Design review of a minibinder against an SRPBCC family protein from Dermacoccus

Target sequence: MKRIDVHADGPASVDAAWQAYVHVDRWRDWSPHMPPVEADAVVISPGAEGRWRLGPVTVGRFVITDVDAAARTWNWRVSVLGLTTTGEHRVEVRRSGCRCHMAMDLPPLVGHAYRPVAWWALHRLARSS

Starting binder sequence: MTLEERAAAAAMRFIEIVARRNGMSPRNIRRLLREMRRDVERAVANGDLDDDFDDEDLRIFYLLISPQ

In silico complex, binder last:
């Protein structure tokens, strides 16, 4: 396992980026590669669960472990195709917008491949309106 | 083919299957990947990627999004 830690800056306000991060129905707007999400809540909260499906097959599941709206952080536990990991997410103010972050542990090849994809997702998130 | 190249090809095939199940055509997938590549390349040129990106991250990424 190798930790990836990724961030991207953009012009969105911290509030706009935060709302797009915590509204599950917005996830596919900034991550267009994501499969459909079935979640038990539209706005994430600790204990909220969801899954990704490919036709009749569940390919991944998540559980939200922490949400701190004041700090603008949230964390989850994720299982995809037998790989289980945790993820940390944060949005912070920057001079003329925001910085969006994510960190997680991944197998080295997966981590190398995913890092630019994760950056691109955060790049789009940081431009949310 | 190297292990990395086989892994990249397998990942691309999986992404295409998932996208088709979600109603995205192969043409739209390729367009999305071209947009992603362009944005990443611009960020590299402008120094806008974070400090932890290295040449291996970019090499594997470009293998992943290249036509097979």
């Amino acid at each position: 396992m190798k930790r990836i830690d990724v961030h991207a800056d953009g012009p969105a306000s911290v509030d706009a980026a935060w709302q797009a991060y915590v509204h599950v129905d917005r996830w596919r707007d900034w991550s267009p590669h994501m499969p459909p999400v079935e979640a038990d809540a539209v706005v994430i909260s600790p204990g909220a669960e969801g899954r990704w499906r490919l036709g009749p097959v569940t390919v991944g599941r998540f559980v939200i472990t922490d949400v701190d709206a004041a700090a603008r952080t949230w964390n989850w536990r994720v299982s995809v195709l037998g790989l289980t990991t945790t993820g940390e997410h944060r949005v912070e103010v920057r001079r003329s917008g925001c910085r969006c972050h994510m960190a997680m542990d991944l197998p080295p090849l997966v981590g190398h491949a995913y890092r630019p994809v994760a950056w691109w997702a955060l790049h789009r998130l940081a431009r949310s309106s | 083919m190297t292990l990395e190249e086989r892994a990249a090809a397998a990942a691309m095939r999986f992404i295409e299957i998932v996208a088709r199940r979600n109603g995205m055509s192969p043409r739209n997938i390729r367009r999305l990947l071209r947009e992603m590549r362009r944005d990443v390349e611009r960020a590299v040129a402008n120094g806008d990627l974070d400090d932890d990106f290295d040449d291996e991250d970019l090499r594997i990424f470009y293998l992943l999004i290249s036509p097979q």

All structures and effects described here were computed, not measured.

Mutant 1. With the starting binder as the template, Ile60→Tyr replaced a helix 4 residue that lay against the target's His112 and Ala113. Predicted affinity matched the template's. The tyrosine kept those contacts and reached the target's Leu109, while binder Asp50 lost its hydrogen bond to the backbone of target His7. The larger ring apparently fitted without adding much, and the template stayed unchanged.

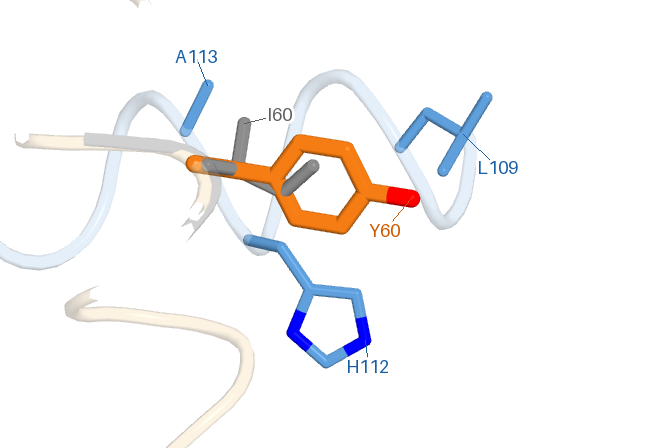
Ile60→Tyr beside target Leu109, His112 and Ala113, with the old side chain gray, the new one orange and target residues blue. These views use one predicted model apiece and draw its polar contacts as dashes; the text follows the consensus of the predictions, so the two can differ.

Mutant 2. Val18→Ala shortened a helix 1 side chain that touched the target's Pro35 and Leu54. Predicted binding moved in neither direction. Alanine retained only the Leu54 contact, and binder Asp50 gained a hydrogen bond to target His7. The valine's extra bulk seemed dispensable, but the mutation was not kept.

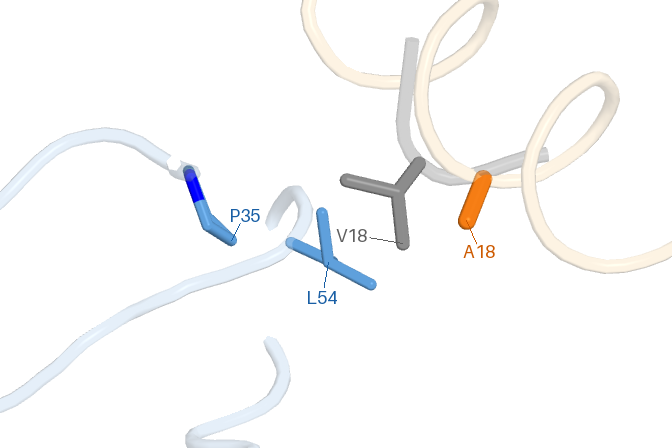
Val18→Ala with target Pro35 and Leu54.

Mutant 3. Ile17→Leu altered a helix 1 residue that only grazed the target's Leu54. The mutant was predicted to rank alongside the template. Leucine made no lasting target contact, so exchanging these similar hydrophobic side chains probably left little to gain or lose. Ile17 stayed.

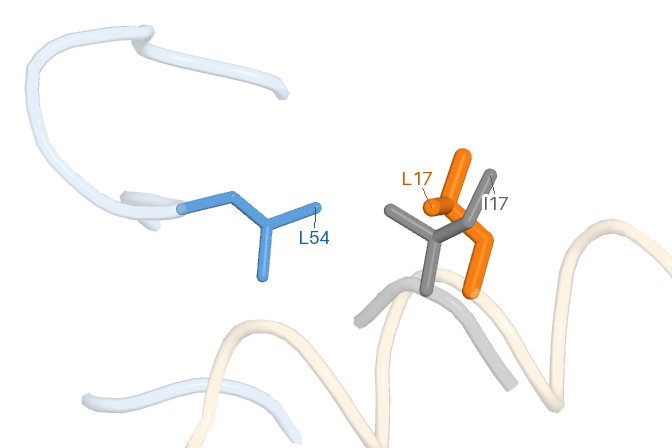
Ile17→Leu near target Leu54.

Mutant 4. Leu32→Phe and Leu49→Arg were made together. Leu32, in helix 2, had rested on the target's Pro32 and Trp120, and Leu49, in helix 3, on its Trp119. The mutant was a weaker predicted binder and was dropped. It could not be placed reliably on the target. Either crowding by the ring or a charge in place of a hydrophobic contact could have been responsible.

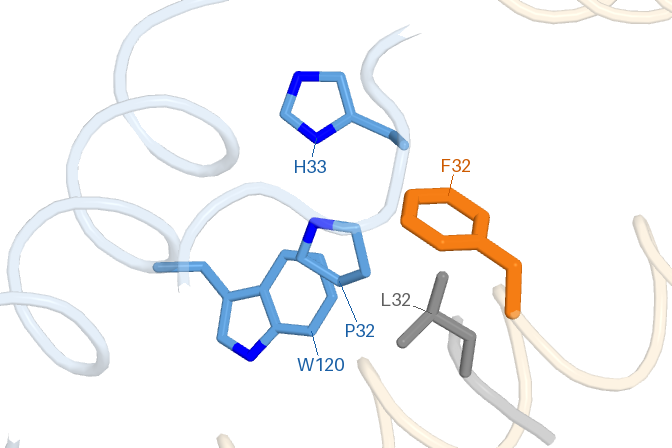
The Leu32→Phe site with target Pro32, His33 and Trp120.

Mutant 5. Phe14→Pro was paired with Asp54→Ala. Phe14, in helix 1, had touched the target's Leu54 and Leu81, while the binder's loop residue Asp54 had brushed target His112. The pair was binding-neutral in the prediction and was not adopted. Neither new residue held a target contact, though binder Asp50 gained a hydrogen bond to target His7. Proline usually disrupts a helix, so this tolerance suggested that this part of helix 1 contributed little in the starting design.

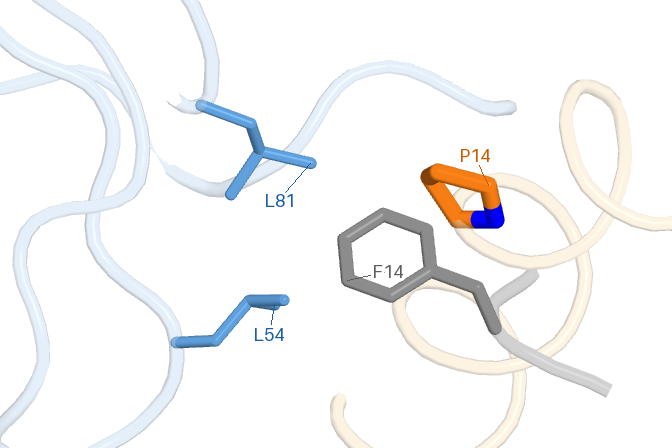
The Phe14→Pro site with target Leu54 and Leu81.

Mutant 6. Met36→Leu in helix 2 accompanied Phe61→Asn in helix 4. Met36 had contacted the target's Val117 and Trp120, and Phe61 its Pro116 and Val117. Predicted affinity decreased relative to the template, which was retained. No dependable bound arrangement emerged. A polar asparagine would suit this nonpolar surface poorly, but the branched leucine might also have been at fault.

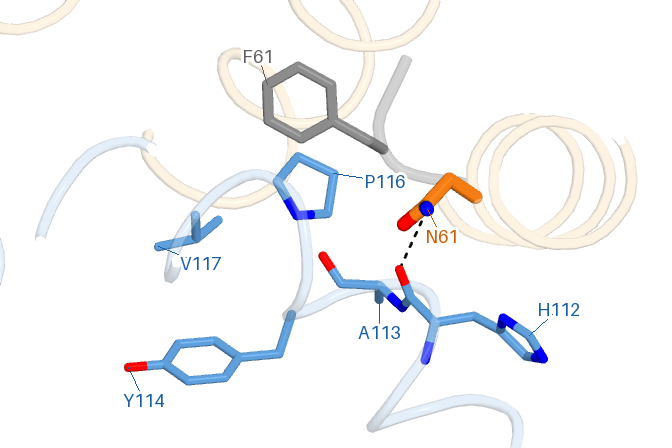
The Phe61→Asn site with target residues His112 through Val117.

Mutant 7. Met36→Thr changed only the methionine that lay on the target's Val117 and Trp120. Predicted binding went down, and the mutation was discarded. The binder's placement was again uncertain. Threonine is short, polar and less favorable in helices, so it plausibly could not replace methionine's long, flexible reach to the tryptophan.

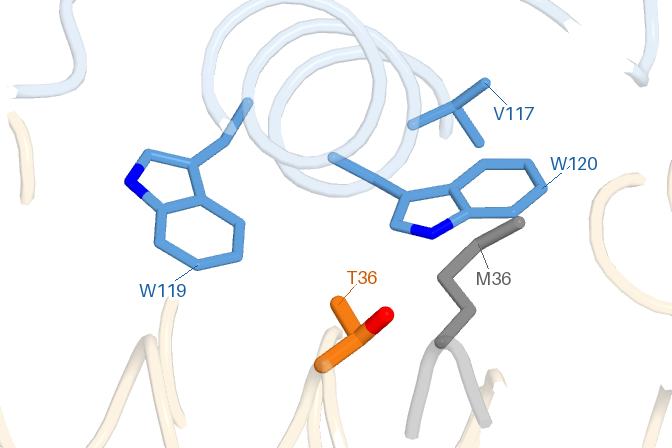
Met36→Thr with target Val117, Trp119 and Trp120.

Mutant 8. Phe61→Met replaced the ring that sat against the target's Pro116 and Val117. The mutant was predicted to rank above the template and became the new one. Methionine kept Pro116 and exchanged Val117 for Trp119. Binder Leu64 also reached Pro116, and the backbone of binder Asp52 hydrogen-bonded to target Arg115. Binder Glu4 lost target Leu109, and binder Asp50 lost target His7. A flexible chain probably let the binder settle more comfortably against the target helix.

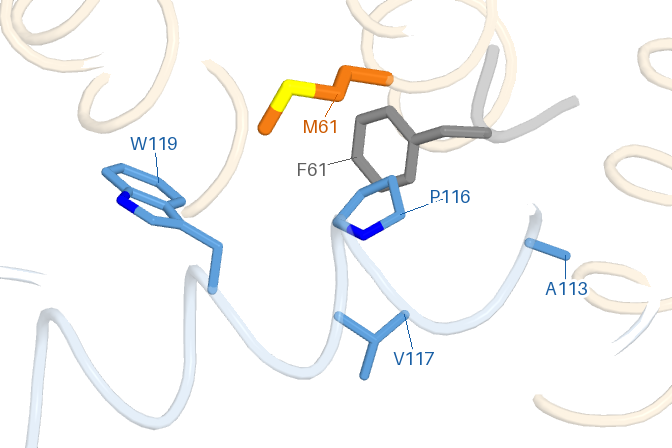
Phe61→Met with target Ala113, Pro116, Val117 and Trp119.

Mutant 9. Met36→Tyr and Phe53→Val were combined on the Met61 template. Met36 had touched the target's Pro116 and Trp120, and the loop residue Phe53 its Arg115 and Trp119. The mutant was expected to bind more weakly and was set aside. Tyrosine kept Trp120 and hydrogen-bonded to the Pro116 backbone, and binder Ile15 gained contact with Trp120. Valine made no stable target contact, and binder Asp52 lost its backbone bond to Arg115. Removing the Phe53 ring was a plausible cause, although neither mutation was tested alone.

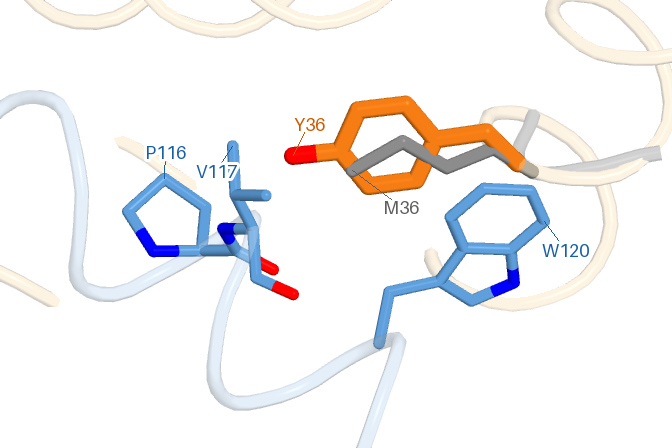
The Met36→Tyr site with target Pro116, Val117 and Trp120.

Mutant 10. Met61→Leu exchanged the side chain spanning the target's Pro116 and Trp119. It was a predicted loss for binding, so methionine stayed. Leucine touched only Pro116. Binder Asp50 and Asp51 formed hydrogen bonds with target His7, but binder Asp52 lost its backbone bond to target Arg115. As phenylalanine had also missed Trp119, the position seemed to reward an unbranched chain able to reach it.

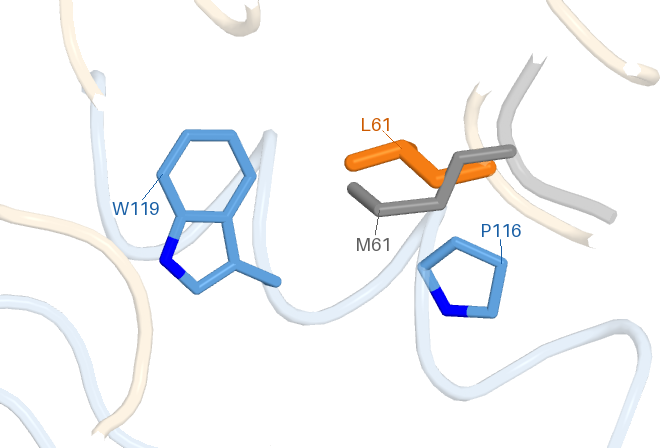
Met61→Leu with target Pro116 and Trp119.

Mutant 11. Ile17→Asp put a charge at a helix 1 position that had no persistent target contact in the template. Predicted affinity increased greatly, and the mutant became the template. Aspartate did not engage the target either, but binder Phe14 and Ile15 now lay against target Val117, and Ile15 also against Trp120. The effect therefore appeared indirect. Replacing isoleucine with a water-seeking residue, which leucine was not, may have favored turning the helix's hydrophobic face toward that patch.

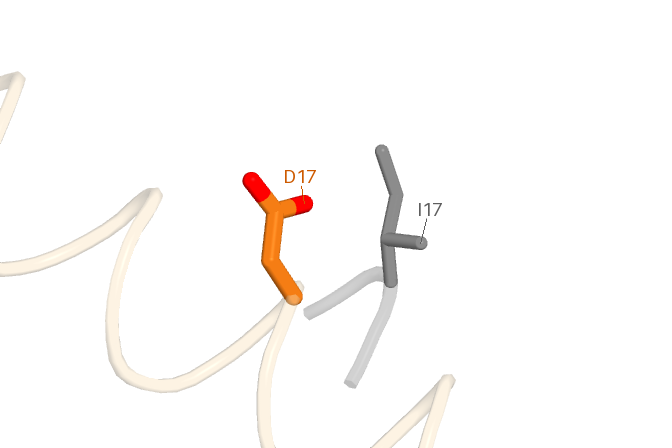
Ile17→Asp, with no target residue close enough to be drawn.

Mutant 12. On the template carrying Asp17 and Met61, Ala43→Glu enlarged a helix 2 residue that sat against the target's Trp119. The predicted direction for binding was downward, and alanine was retained. Glutamate still touched Trp119, reached target His123 and formed a salt bridge with target Arg127, while binder Met36 gained target Pro116. These added contacts did not explain the decline. Holding a charged group against the tryptophan may have cost more than the salt bridge returned.

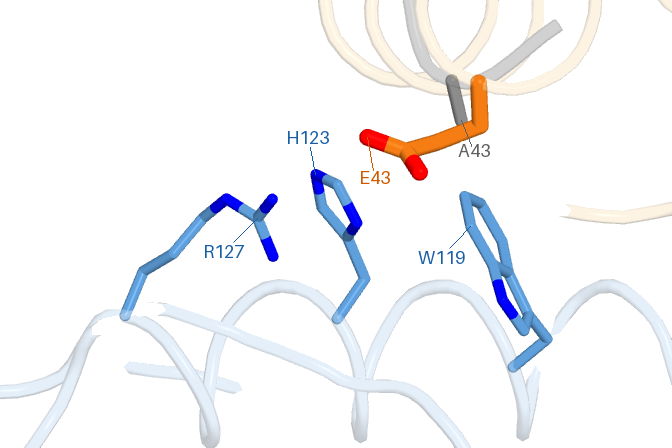
Ala43→Glu with target Trp119, His123 and Arg127.

Mutant 13. Asp52→Ser removed a negative charge from helix 3, where the aspartate lay against the target's His7. The mutant was predicted to rank far below the template and was dropped. Serine lost His7 and only skimmed target Arg115, although binder Met36 gained target Pro116. The carboxylate was probably valuable for complementing the nearby arginine, which a short, neutral side chain could not do.

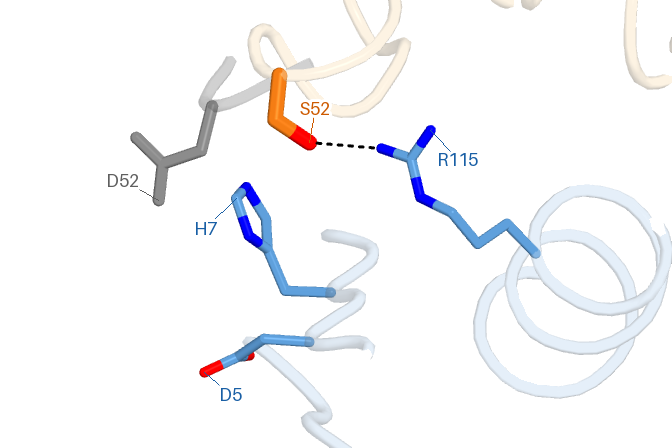
Asp52→Ser with target Asp5, His7 and Arg115.

Mutant 14. Glu35→Arg reversed the charge of a helix 2 residue that formed a salt bridge with the target's Arg124. In the prediction, the mutant bound about as well as the template, which stayed in place. The new arginine lay against target Trp120, with its charge close to that of Arg124. Either the salt bridge was worth little or the tryptophan contact offset its loss.

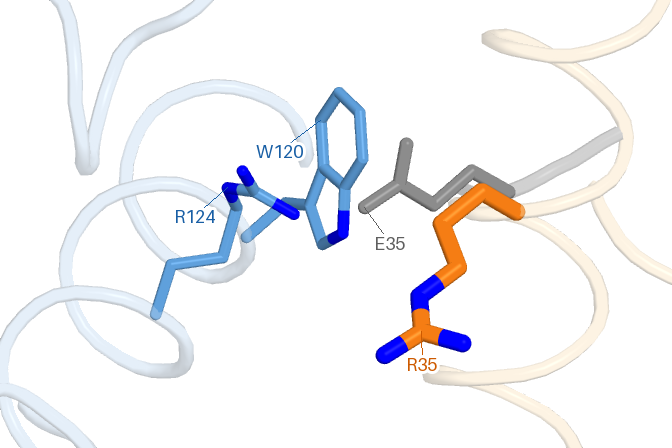
Glu35→Arg with target Trp120 and Arg124.

Mutant 15. Asp52→Leu put a hydrophobic side chain of similar shape in place of the aspartate touching the target's His7. It was a large predicted loss for binding and was not kept. Leucine preserved the His7 contact, and binder Ala11 gained target Ala113. Touching His7 was evidently not enough. Together with the serine result, this pointed to a need for aspartate's charge or hydrogen bonding.

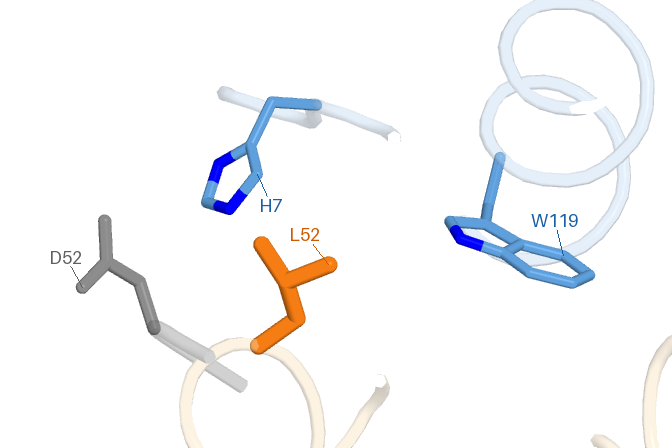
Asp52→Leu with target His7 and Trp119.

Mutant 16. Glu35→Lys again replaced the salt-bridge partner of the target's Arg124. Computed affinity was about equal to the template's, and glutamate remained. Lysine, like arginine, gave up the bridge and rested on target Trp120. The position seemed to accept long side chains of either charge.

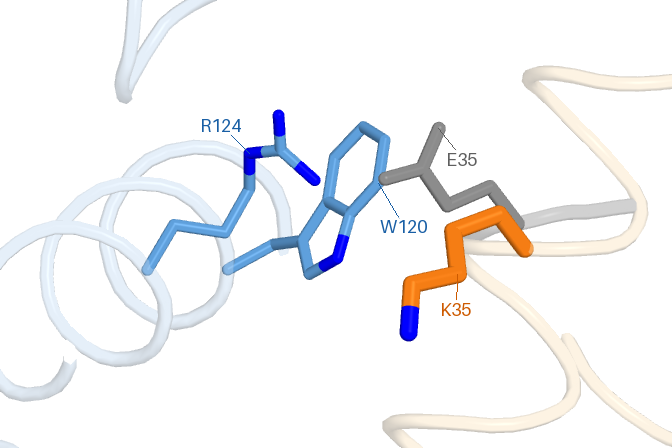
Glu35→Lys with target Trp120 and Arg124.

Mutant 17. Val18→Ala and Asn22→Arg were introduced together in helix 1. In this template, Val18 touched the target's His33 and Pro35, and Asn22 hydrogen-bonded to the backbone of its Met34. Predicted binding moved upward, and both mutations entered the template. Alanine lay against His33 and Met34. Arginine hydrogen-bonded to the backbone of target Arg28 and Pro32 and lay along Pro32 and Pro36. Its length and multiple hydrogen-bond donors likely suited this loop. Val18→Ala alone had been neutral, but on a different template, so the credit could not be divided.

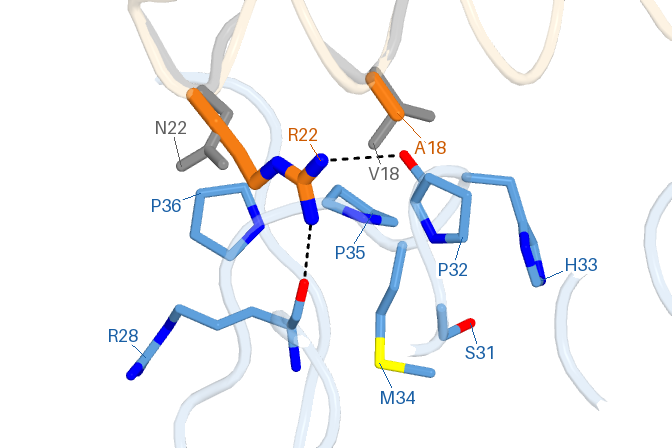
Asn22→Arg and Val18→Ala with target Arg28 and Ser31 through Pro36, the old binder overlaid on the new pose.

Mutant 18. Glu35→Arg was combined with Asp50→Pro on the updated template. Glu35 had paired with the target's Arg124, while Asp50, in helix 3, had no consistent target contact. The mutant was expected to rank level with the template and was not adopted. Arg35 rested on target Trp120, and Pro50 on target His7 and Trp119. Binder Arg22 added hydrogen bonds to the backbone of target Ser31 and Met34, and binder Glu56 replaced Asp57 in bonding to target His112. Binder Asp52 and Phe53 lost their packing on His7 and Trp119, respectively. The gains and losses apparently canceled.

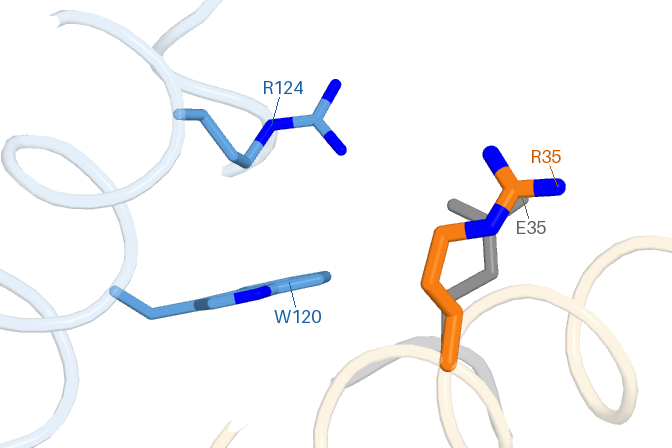
The Glu35→Arg site with target Trp120 and Arg124.

Mutant 19. Asp39→Pro and Val40→Tyr changed adjacent helix 2 residues. Asp39 had hydrogen-bonded to the target's Trp120 and touched both it and His123, while Val40 had contacted target Trp119. The mutant was a much weaker predicted binder and was discarded. It sat differently on the target, with Pro39 against Pro32 and His33, and Tyr40 against His33, Val117 and Trp120. The lost hydrogen bond, a helix distorted by proline or the tyrosine's bulk could each have displaced it.

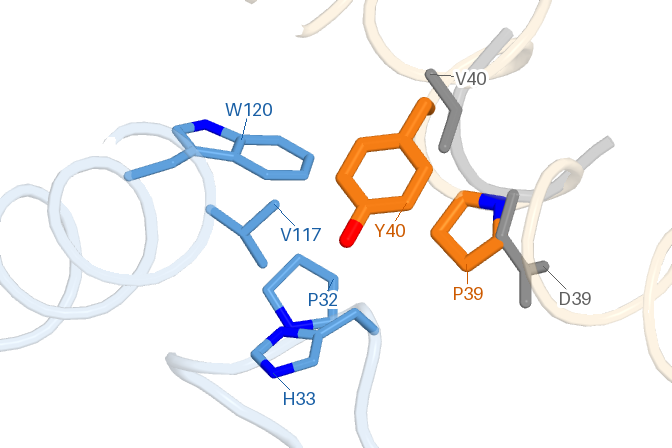
Asp39→Pro and Val40→Tyr with target Pro32, His33, Val117 and Trp120, the old binder overlaid on the new pose.

The best design was mutant 17, which carried Ile17→Asp, Val18→Ala, Asn22→Arg and Phe61→Met. It was predicted to bind far better than the starting design, with a confidently modelled interface.

Final binder sequence: MTLEERAAAAAMRFIEDAARRRGMSPRNIRRLLREMRRDVERAVANGDLDDDFDDEDLRIMYLLISPQ

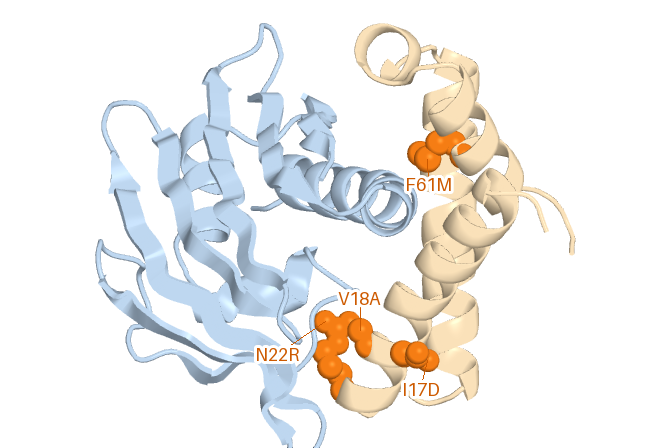
The final complex, with the target pale blue, the binder pale orange and side chains that differ from the start shown as orange spheres.

The predictions favored hydrophobic coverage of the target's Pro116, Val117, Trp119 and Trp120. Methionine was the preferred residue tried at binder positions 36 and 61. Binder Phe14, Ile15, Leu32, Val40, Ala43, Leu49, Phe53 and Leu64 completed that surface, and Asp39 supplied a hydrogen bond to Trp120. Aspartate was favored over isoleucine at binder position 17, away from the contacts.

Around this patch, the predictions favored aspartate at binder position 52, which in the final model bonded to the backbone of target His7 and joined binder Asp57 in pairing with target Arg115. Binder Ala18 with Arg22 suited the target loop around Pro32, while positions 35 and 60 tolerated the replacements tried.

The predictions argued against serine or leucine at binder position 52, threonine at 36, leucine at 61 and glutamate at 43. They also disfavored the paired mutations that disturbed Leu32 and Leu49, Met36 and Phe53, or Asp39 and Val40. Extra contacts, even a salt bridge, did not by themselves improve predicted binding.